# A nanobody against a DUF3575 domain protein

A lone tryptophan sits among the methionines, prolines and aliphatic residues of this site on a DUF3575 domain-containing protein from the FCB group of bacteria. All structures and binding effects described here were computed from modelled interfaces, not measured.

Target: MRKSPEEVTGKAARYRTDKTHNRRNSMRTAITILILLTAVSFAEEFNRHSFSIAFMPYPEAYRYPDVAYEYAFTKNDAIGFSTTLGVVNRFAYTRKIGYFCLAAGIGYASANLDIDDATRLYTVTAEYRQSFGDNFYTKLVAGGLFASDLPEDMPWIPILQLGFGYGF

Starting nanobody: QVQLVETGGGLVQPGGSLRLSCTASGFTAGSFALTWYRQAPGKQRELVAVIIAVFAAANYTDSVRGRFTISRDNTKNMVYLQMNSLKPEDTAVYYCNVRADDSWGQGTQVTVSS

A model of the two together, with the target as the first chain:
């Protein structure tokens, strides 16, 4: 039931070419699915927005905070952006599964903020979030970071972060 | 162009420690990750450790894990390799490299012998 009867019968209409109509129909379908998911999300009470700050658990890691904003489009799904001093920047999708969240991210790192000379990176992480009150949580993040500048023999680095967040 | 200078090598008895230093001149923003390699006589150059300096996050090859520590001093633009509990098989010329490019320094010799 994804197509209206009108769309099925109107494929040869003079208003479109095959490529343009296929792309618009795919975009309309994606937009419709997104709108429907948003409507389901509004039916449930949960924090839509969160800010968090996290650190690696090393003595000098306090100098390298990872600051993040996250938007939950369902109770179990969110997208977010995080930055470490503007030097490492990531976008991530996070899905809640049971007691944990799994996240996959893509980003870049550049010490001079020059995207043309930046290294591409990817993260795969698990998070445990412990809530207290309606708005606050702590988080433990564990996983791996992969980057194009890492050697082929060791293409990833383990990451571990402790953080604090505020959701609303 | 980045030029890399490795220092701190020497002769040490088994069980001893050395700290290697890597100094970069002509620093570039592409220095996201720094890697230590080593090459023993008659062997291929092998990976030892890698650090992503902004995160102070590191990884190590299995043969050195727990004995070697890579670190960075942000104020001096230097990267270190602290080598503890040295073994004769750690004898090699040690090199640092950035962005896994083809530019290599002269390295620093580490010899572990009684």
């Amino acid at each position: 039931m994804r197509k209206s009867p009108e769309e099925v019968t109107g494929k040869a209409a003079r208003y479109r070419t095959d490529k343009t109509h296929n792309r618009r129909n795919s975009m309309r379908t994606a937009i419709t699915i997104l709108i429907l998911l948003t409507a389901v999300s509004f039916a449930e009470e949960f924090n839509r927005h969160s800010f968090s700050i996290a650190f690696m658990p090393y003595p000098e890691a306090y100098r390298y905070p990872d600051v993040a904003y996250e938007y939950a489009f369902t109770k179990n799904d969110a997208i977010g952006f995080s930055t470490t001093l503007g030097v490492v920047n990531r976008f991530a999708y996070t899905r809640k599964i049971g007691y944990f969240c799994l996240a996959a991210g893509i980003g870049y790192a550049s010490a001079n903020l020059d995207i043309d000379d930046a290294t591409r990176l990817y993260t795969v992480t698990a998070e445990y979030r412990q809530s207290f009150g309606d708005n606050f949580y702590t988080k433990l993040v564990a996983g791996g970071l992969f980057a194009s500048d890492l050697p082929e023999d060791m293409p990833w680095i383990p990451i571990l972060q402790l953080g604090f967040g505020y959701g609303f | 162009q980045v030029q890399l200078v490795e220092t701190g090598g020497g002769l040490v008895q088994p069980g001893g420690s050395l700290r290697l230093s890597c100094t970069a001149s002509g620093f570039t923003a592409g220095s996201f990750a720094l890697t230590w390699y080593r090459q023993a006589p008659g062997k291929q150059r092998e990976l030892v450790a890698v650090i992503i300096a902004v995160f102070a996050a590191a990884n190590y090859t299995d043969s050195v894990r727990g004995r070697f520590t890579i670190s960075r001093d942000n104020t001096k633009n230097m990267v270190y390799l602290q080598m503890n509990s040295l073994k004769p098989e750690d004898t090699a010329v040690y090199y640092c490299n950035v962005r896994a490019d083809d530019s290599w320094g002269q390295g620093t010799q580490v010899t572990v012998s009684s």

Numbering is sequential along each chain. At the start, the nanobody's CDR2 covered a hydrophobic surface reaching toward that tryptophan, target W156, while CDR1 lay near target T119 and CDR3 met target D149. Each trial mutated the incumbent, the best design so far. Mutated residues belong to the binder, and their contact partners to the target.

## CDR2 and the W156 strand

Trial 1 combined A33K, A56W and N59I. A33 had grazed target D149 and L150, and A56 target Y58, while N59 lay against M154, I157 and P158 and hydrogen-bonded to the W156 backbone. Predicted affinity decreased sharply. No reliable pose emerged; crowding or loss of that bond may have contributed.

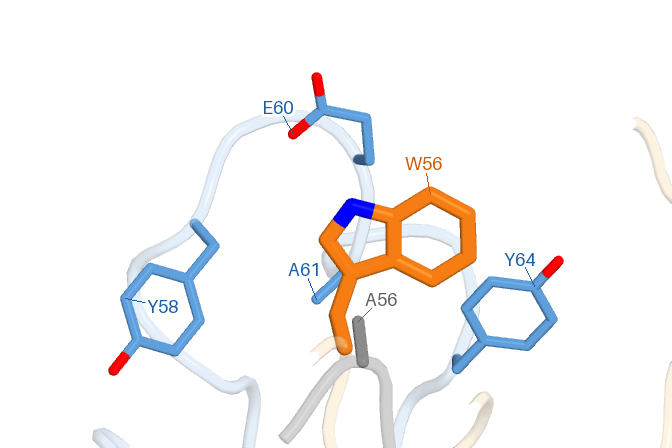
A56W near target Y58, E60, A61 and Y64, with the old side chain gray, the new one orange and target residues blue. These views use one predicted model apiece and draw its polar contacts as dashes; the text goes by what most predictions agree on, which may be fewer bonds.

Trial 2 made V50W, V54W, F55I and R99H. V50 had contacted target P151, M154 and I157; V54 met T84, V87 and V88; F55 met M56, T84, V88 and L145; and R99 formed a salt bridge with D149. The set was predicted to destabilize the complex greatly. The pose was uncertain, perhaps because two tryptophans overfilled spaces held by valines.

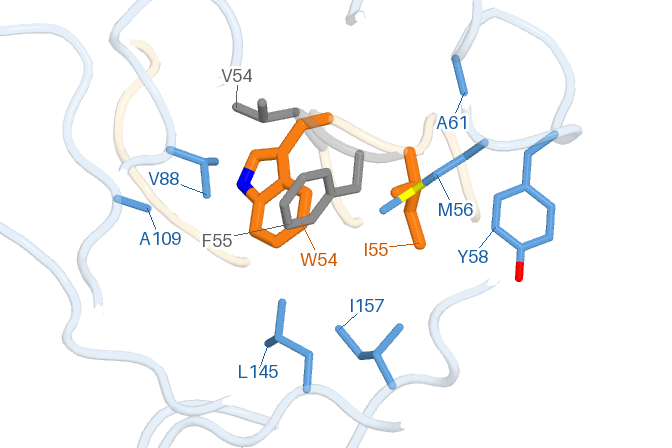
V54W and F55I among target M56, Y58, V88 and L145.

Trial 3 changed only the asparagine bonded to target W156, with N59L. It was inferior by the score and could not be placed confidently. Leucine is similar in size but has no amide, suggesting that polarity mattered here.

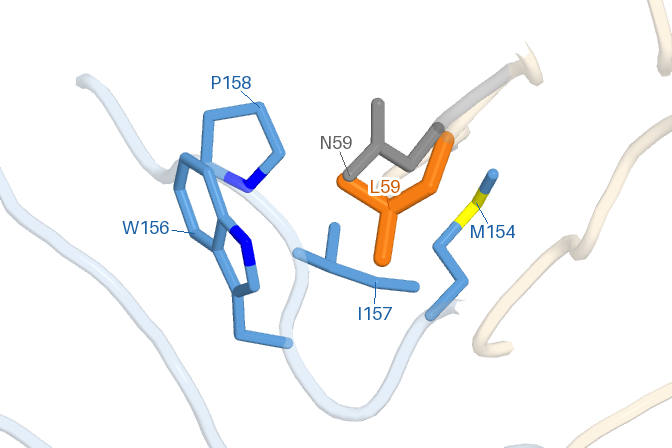
N59L, laid onto the earlier pose, beside target M154, W156, I157 and P158.

Trial 4 introduced F55T, A58V and N59W, replacing the ring beside target M56 and L145, an alanine skimming I157 and P158, and the W156 partner. Predicted affinity decreased. Without a dependable pose, lost hydrophobic burial and lost hydrogen bonding both remained possible causes.

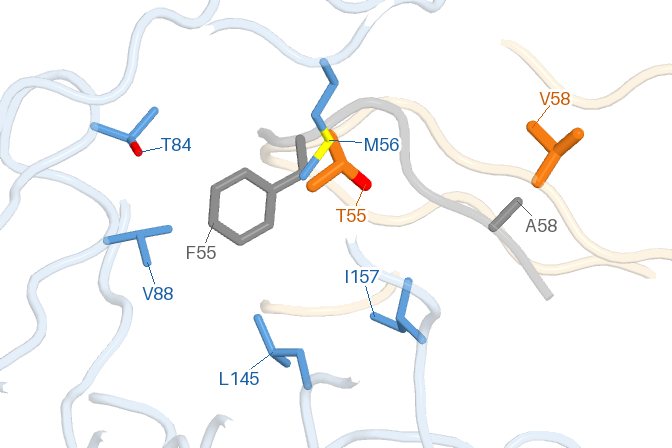
F55T and A58V near target M56, V88, L145 and I157.

Trial 5 tested A29M, T35V and A57S. The old residues had only brushed the target, at A111, at P151, and at M56, I157 and P158, respectively. The score was essentially unchanged. V35 rested on P151 and S57 bonded to the P158 backbone, but M29 found no steady partner and binder N59 lost I157, so the effects may have cancelled.

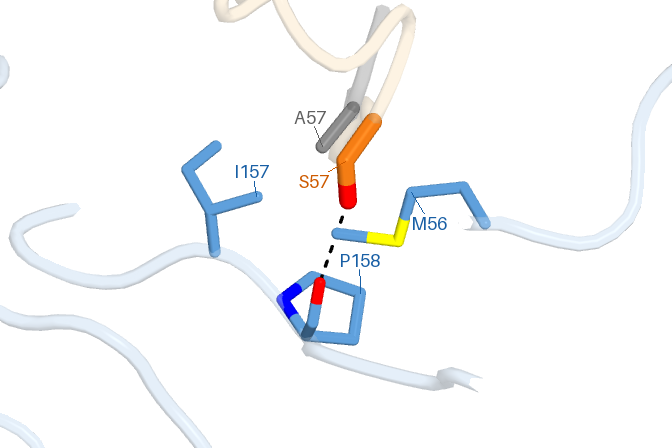
A57S beside target M56, I157 and P158.

Trial 6, A56G, removed a methyl group that grazed target Y58. This was predicted to stabilize the complex, and the variant became the incumbent. Glycine still only grazed Y58, and binder V54 lost T84, so contacts did not explain the gain. Greater backbone freedom may have eased the loop's fit.

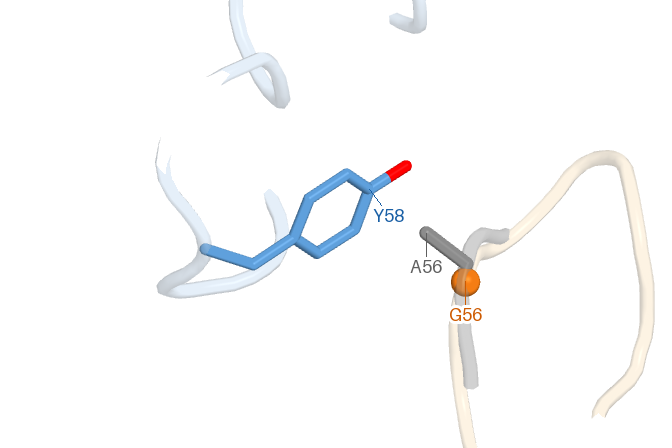
A56G next to target Y58.

## CDR3 and the flanks of the hydrophobic surface

Trial 7 made N97F, at a position with no steady target contact. Predicted affinity held about level, and the incumbent stayed. The ring also lacked a partner, while small contact gains and losses elsewhere apparently balanced.

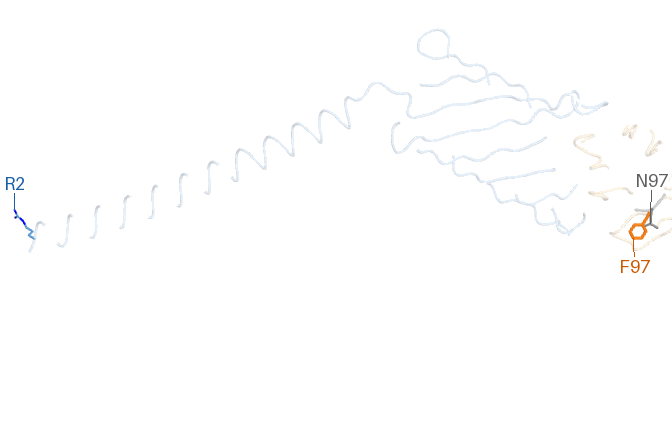
N97F with target R2.

Trial 8 joined I52E, A57G, N59Y and D102K. I52 had nestled against target L145 and I157, A57 and N59 bordered I157 and P158, and D102 had no steady partner. The variant was far inferior by the score, with no trustworthy pose. Burying a carboxylate among hydrocarbons was a plausible cost, though N59 was lost too.

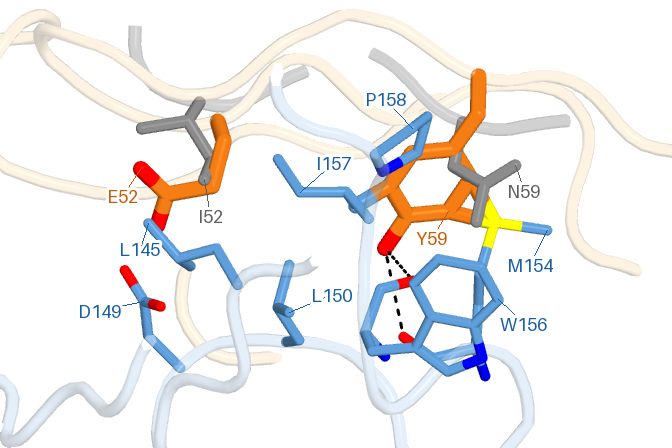
N59Y and I52E near target L145, L150, W156 and I157.

Trial 9 comprised G30E, N97I and R99G. G30 had skimmed target A111, N97 made no steady contact, and R99 paired with D149. The predicted stability of the complex hardly moved, and nothing was kept. E30 leaned on A111, I97 stayed unengaged and the salt bridge vanished, suggesting that it was dispensable or compensated.

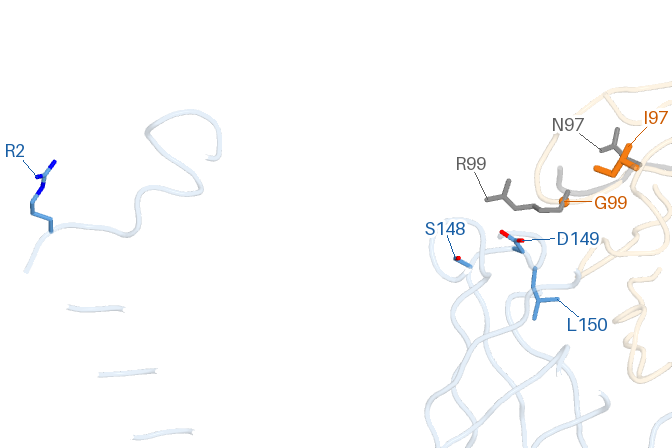
R99G and N97I with target R2, S148, D149 and L150.

Trial 10 brought F32G, F55Y, N59I and D101Y together. F32 had covered target A109, T119, A147 and L150, F55 met M56, V88 and L145, N59 bonded to W156, and D101 had no steady partner. Predicted affinity decreased steeply. The pose was unresolved; removing both a packed ring and the amide probably contributed.

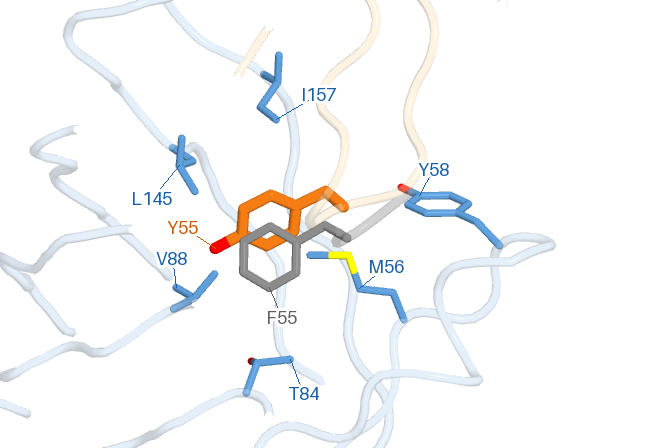
F55Y among target M56, T84, V88 and L145.

## CDR1 and the pocket at M56, V88 and L145

Trial 11 made G30K, A33P and A57Y. The old residues had lightly touched target A111, L150, and the M56, I157 and P158 patch, respectively. The result was superior by the score and became the incumbent. The pose shifted: Y57 filled the M56, V88 and L145 pocket previously held by binder F55 and hydrogen-bonded to T84. P33 settled against D149 and L150, while K30 made only glancing contacts. Binder F32 gave up most of its packing, but binder S31 gained hydrogen bonds to D117 and T119. The gain probably reflected this whole rearrangement, and no mutation was isolated.

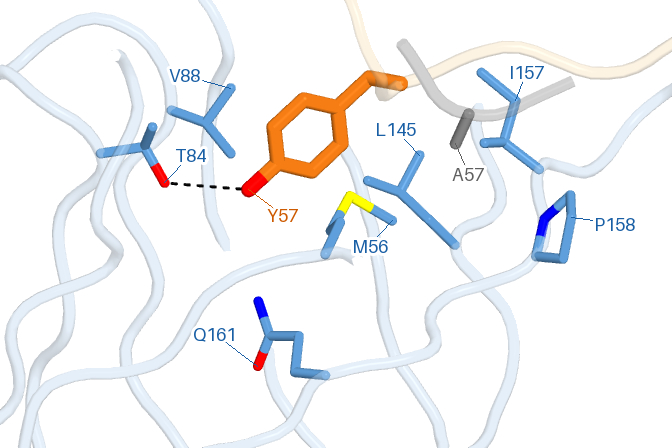
A57Y with target M56, T84, V88 and L145.

Trial 12 applied S31G, F32Y, Y57N and N59K. S31 had bonded to target A111, D117 and T119, F32 brushed D117, T119 and D149, Y57 occupied the pocket, and N59 bonded to W156. These were predicted to destabilize the complex severely. The pose moved again, with binder F55 returning to the pocket and N57 bonding to the P158 backbone. Y32 bonded to D117 and K59 kept a bond to W156, but these apparently could not offset losing the serine's bonds and the tyrosine's packing.

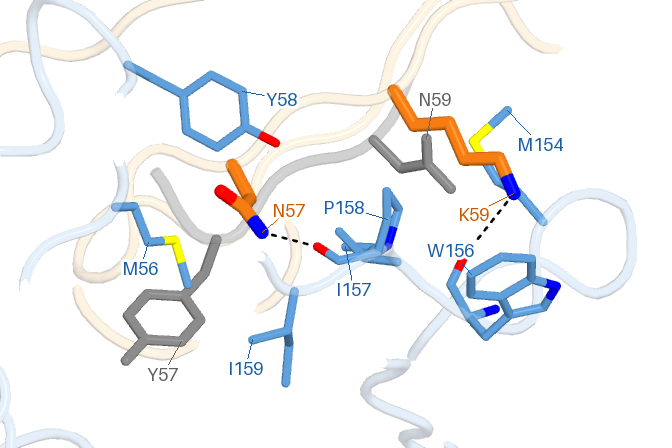
Y57N and N59K near target M56, M154, W156 and P158.

Trial 13, V54L, lengthened a side chain lying against target Y64 and V87. Predicted affinity was about the same, so valine stayed. Leucine met the same partners, suggesting that the added carbon bought little, even though binder K30 gained a salt bridge with D117.

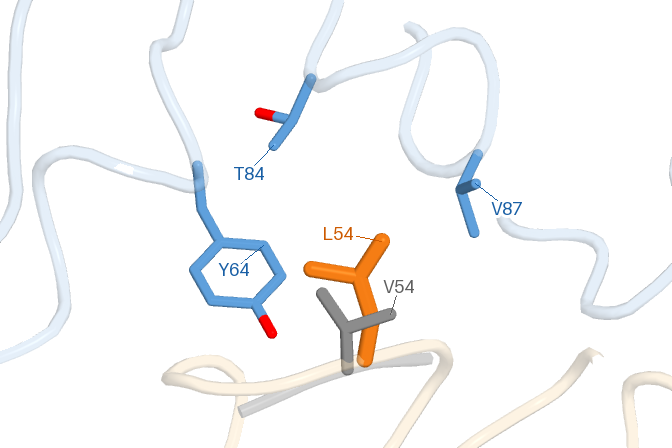
V54L beside target Y64, T84 and V87.

Trial 14 combined F32Y, A53P, V54M and F55P. F32 had been loosely placed by target D117, A53 skimmed V87, V88 and A109, V54 met Y64 and V87, and F55 rested on Y58 and Y64. Predicted affinity increased, and all four mutations were carried forward. Y32 hydrogen-bonded to D117, M54 extended its packing to T84 and V88, P55 retained Y64, and P53 touched only lightly. Binder K30 and S31 also gained hydrogen bonds to A111 and N112, respectively. Fuller packing and a proline-stiffened loop may both have helped.

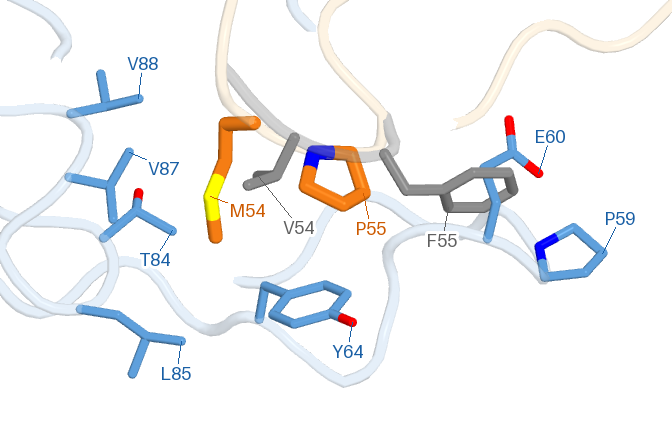
V54M and F55P near target Y64, T84, V87 and V88.

## The N112 and D117 loop and the M154 edge

Trial 15 made T28S, S31D, P33L and Y57F. T28 had brushed target N112 and D117, S31 bonded to N112, D117 and T119, P33 lay against T119, D149 and L150, and Y57 bonded to T84. The variant proved markedly inferior by the score. S28 lost contact, D31 bonded only to A111 and N112, L33 lost T119, and F57 lost T84 and V88. Repulsion between binder D31 and target D117, along with the missing tyrosine hydroxyl, likely contributed.

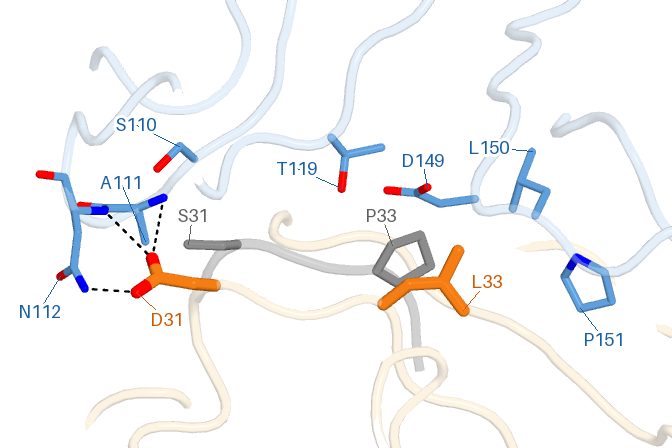
S31D and P33L near target N112, T119, D149 and L150.

Trial 16 made N59M, at the residue contacting target M154, I157, P158 and the W156 backbone. It was predicted to destabilize the complex. Methionine kept the packing but lost the hydrogen bond, and binder I52 lost I157. As with leucine, hydrophobic contact seemed a poor substitute for the amide.

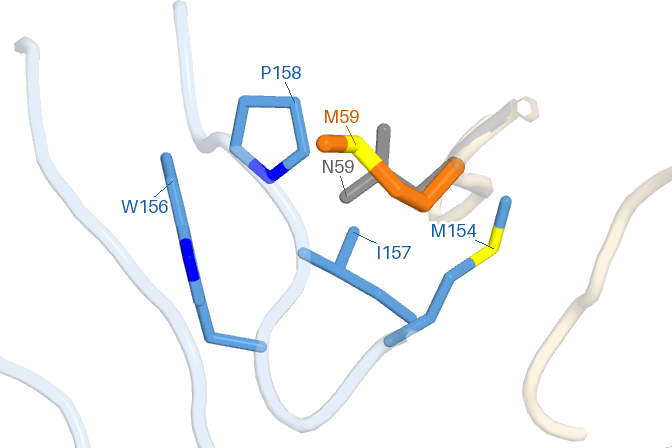
N59M against target M154, W156, I157 and P158.

## The complete interface

The best design came from trial 14. It carried G30K, F32Y, A33P, A53P, V54M, F55P, A56G and A57Y, had a confidently modelled interface, and was far superior to the start by the score.

Final nanobody: QVQLVETGGGLVQPGGSLRLSCTASGFTAKSYPLTWYRQAPGKQRELVAVIIPMPGYANYTDSVRGRFTISRDNTKNMVYLQMNSLKPEDTAVYYCNVRADDSWGQGTQVTVSS

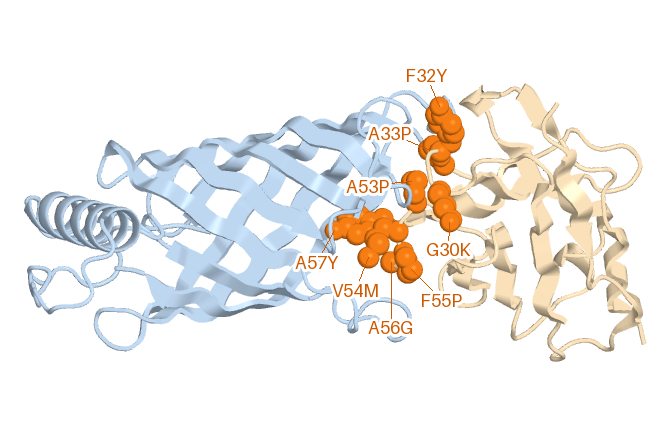
The final complex, with the target pale blue, the binder pale orange and side chains that differ from the start as orange spheres.

The predictions favor a hydrophobic CDR2 secured by hydrogen bonds. Binder position 57 suited tyrosine, filling the target's M56, V88 and L145 pocket and bonding to T84. Position 54 suited a nonpolar chain such as methionine against target Y64 and V87, while binder L47, V50 and I52 covered target P151, M154 and I157. Glycine was favored at 56, and asparagine at 59, facing the target's W156 backbone.

In CDR1, the predictions favor serine at 31 for target N112, D117 and T119, tyrosine at 32 for D117, and proline at 33 against L150, although these were never tested singly. The CDR3 mutations tried offered no predicted gain. The clearest thing to avoid is a hydrophobic replacement for N59. Acidic residues at 31 or 52, tryptophans crowded into CDR2 and loss of the Y57 hydroxyl also look unfavorable, on the weaker evidence of combined mutations.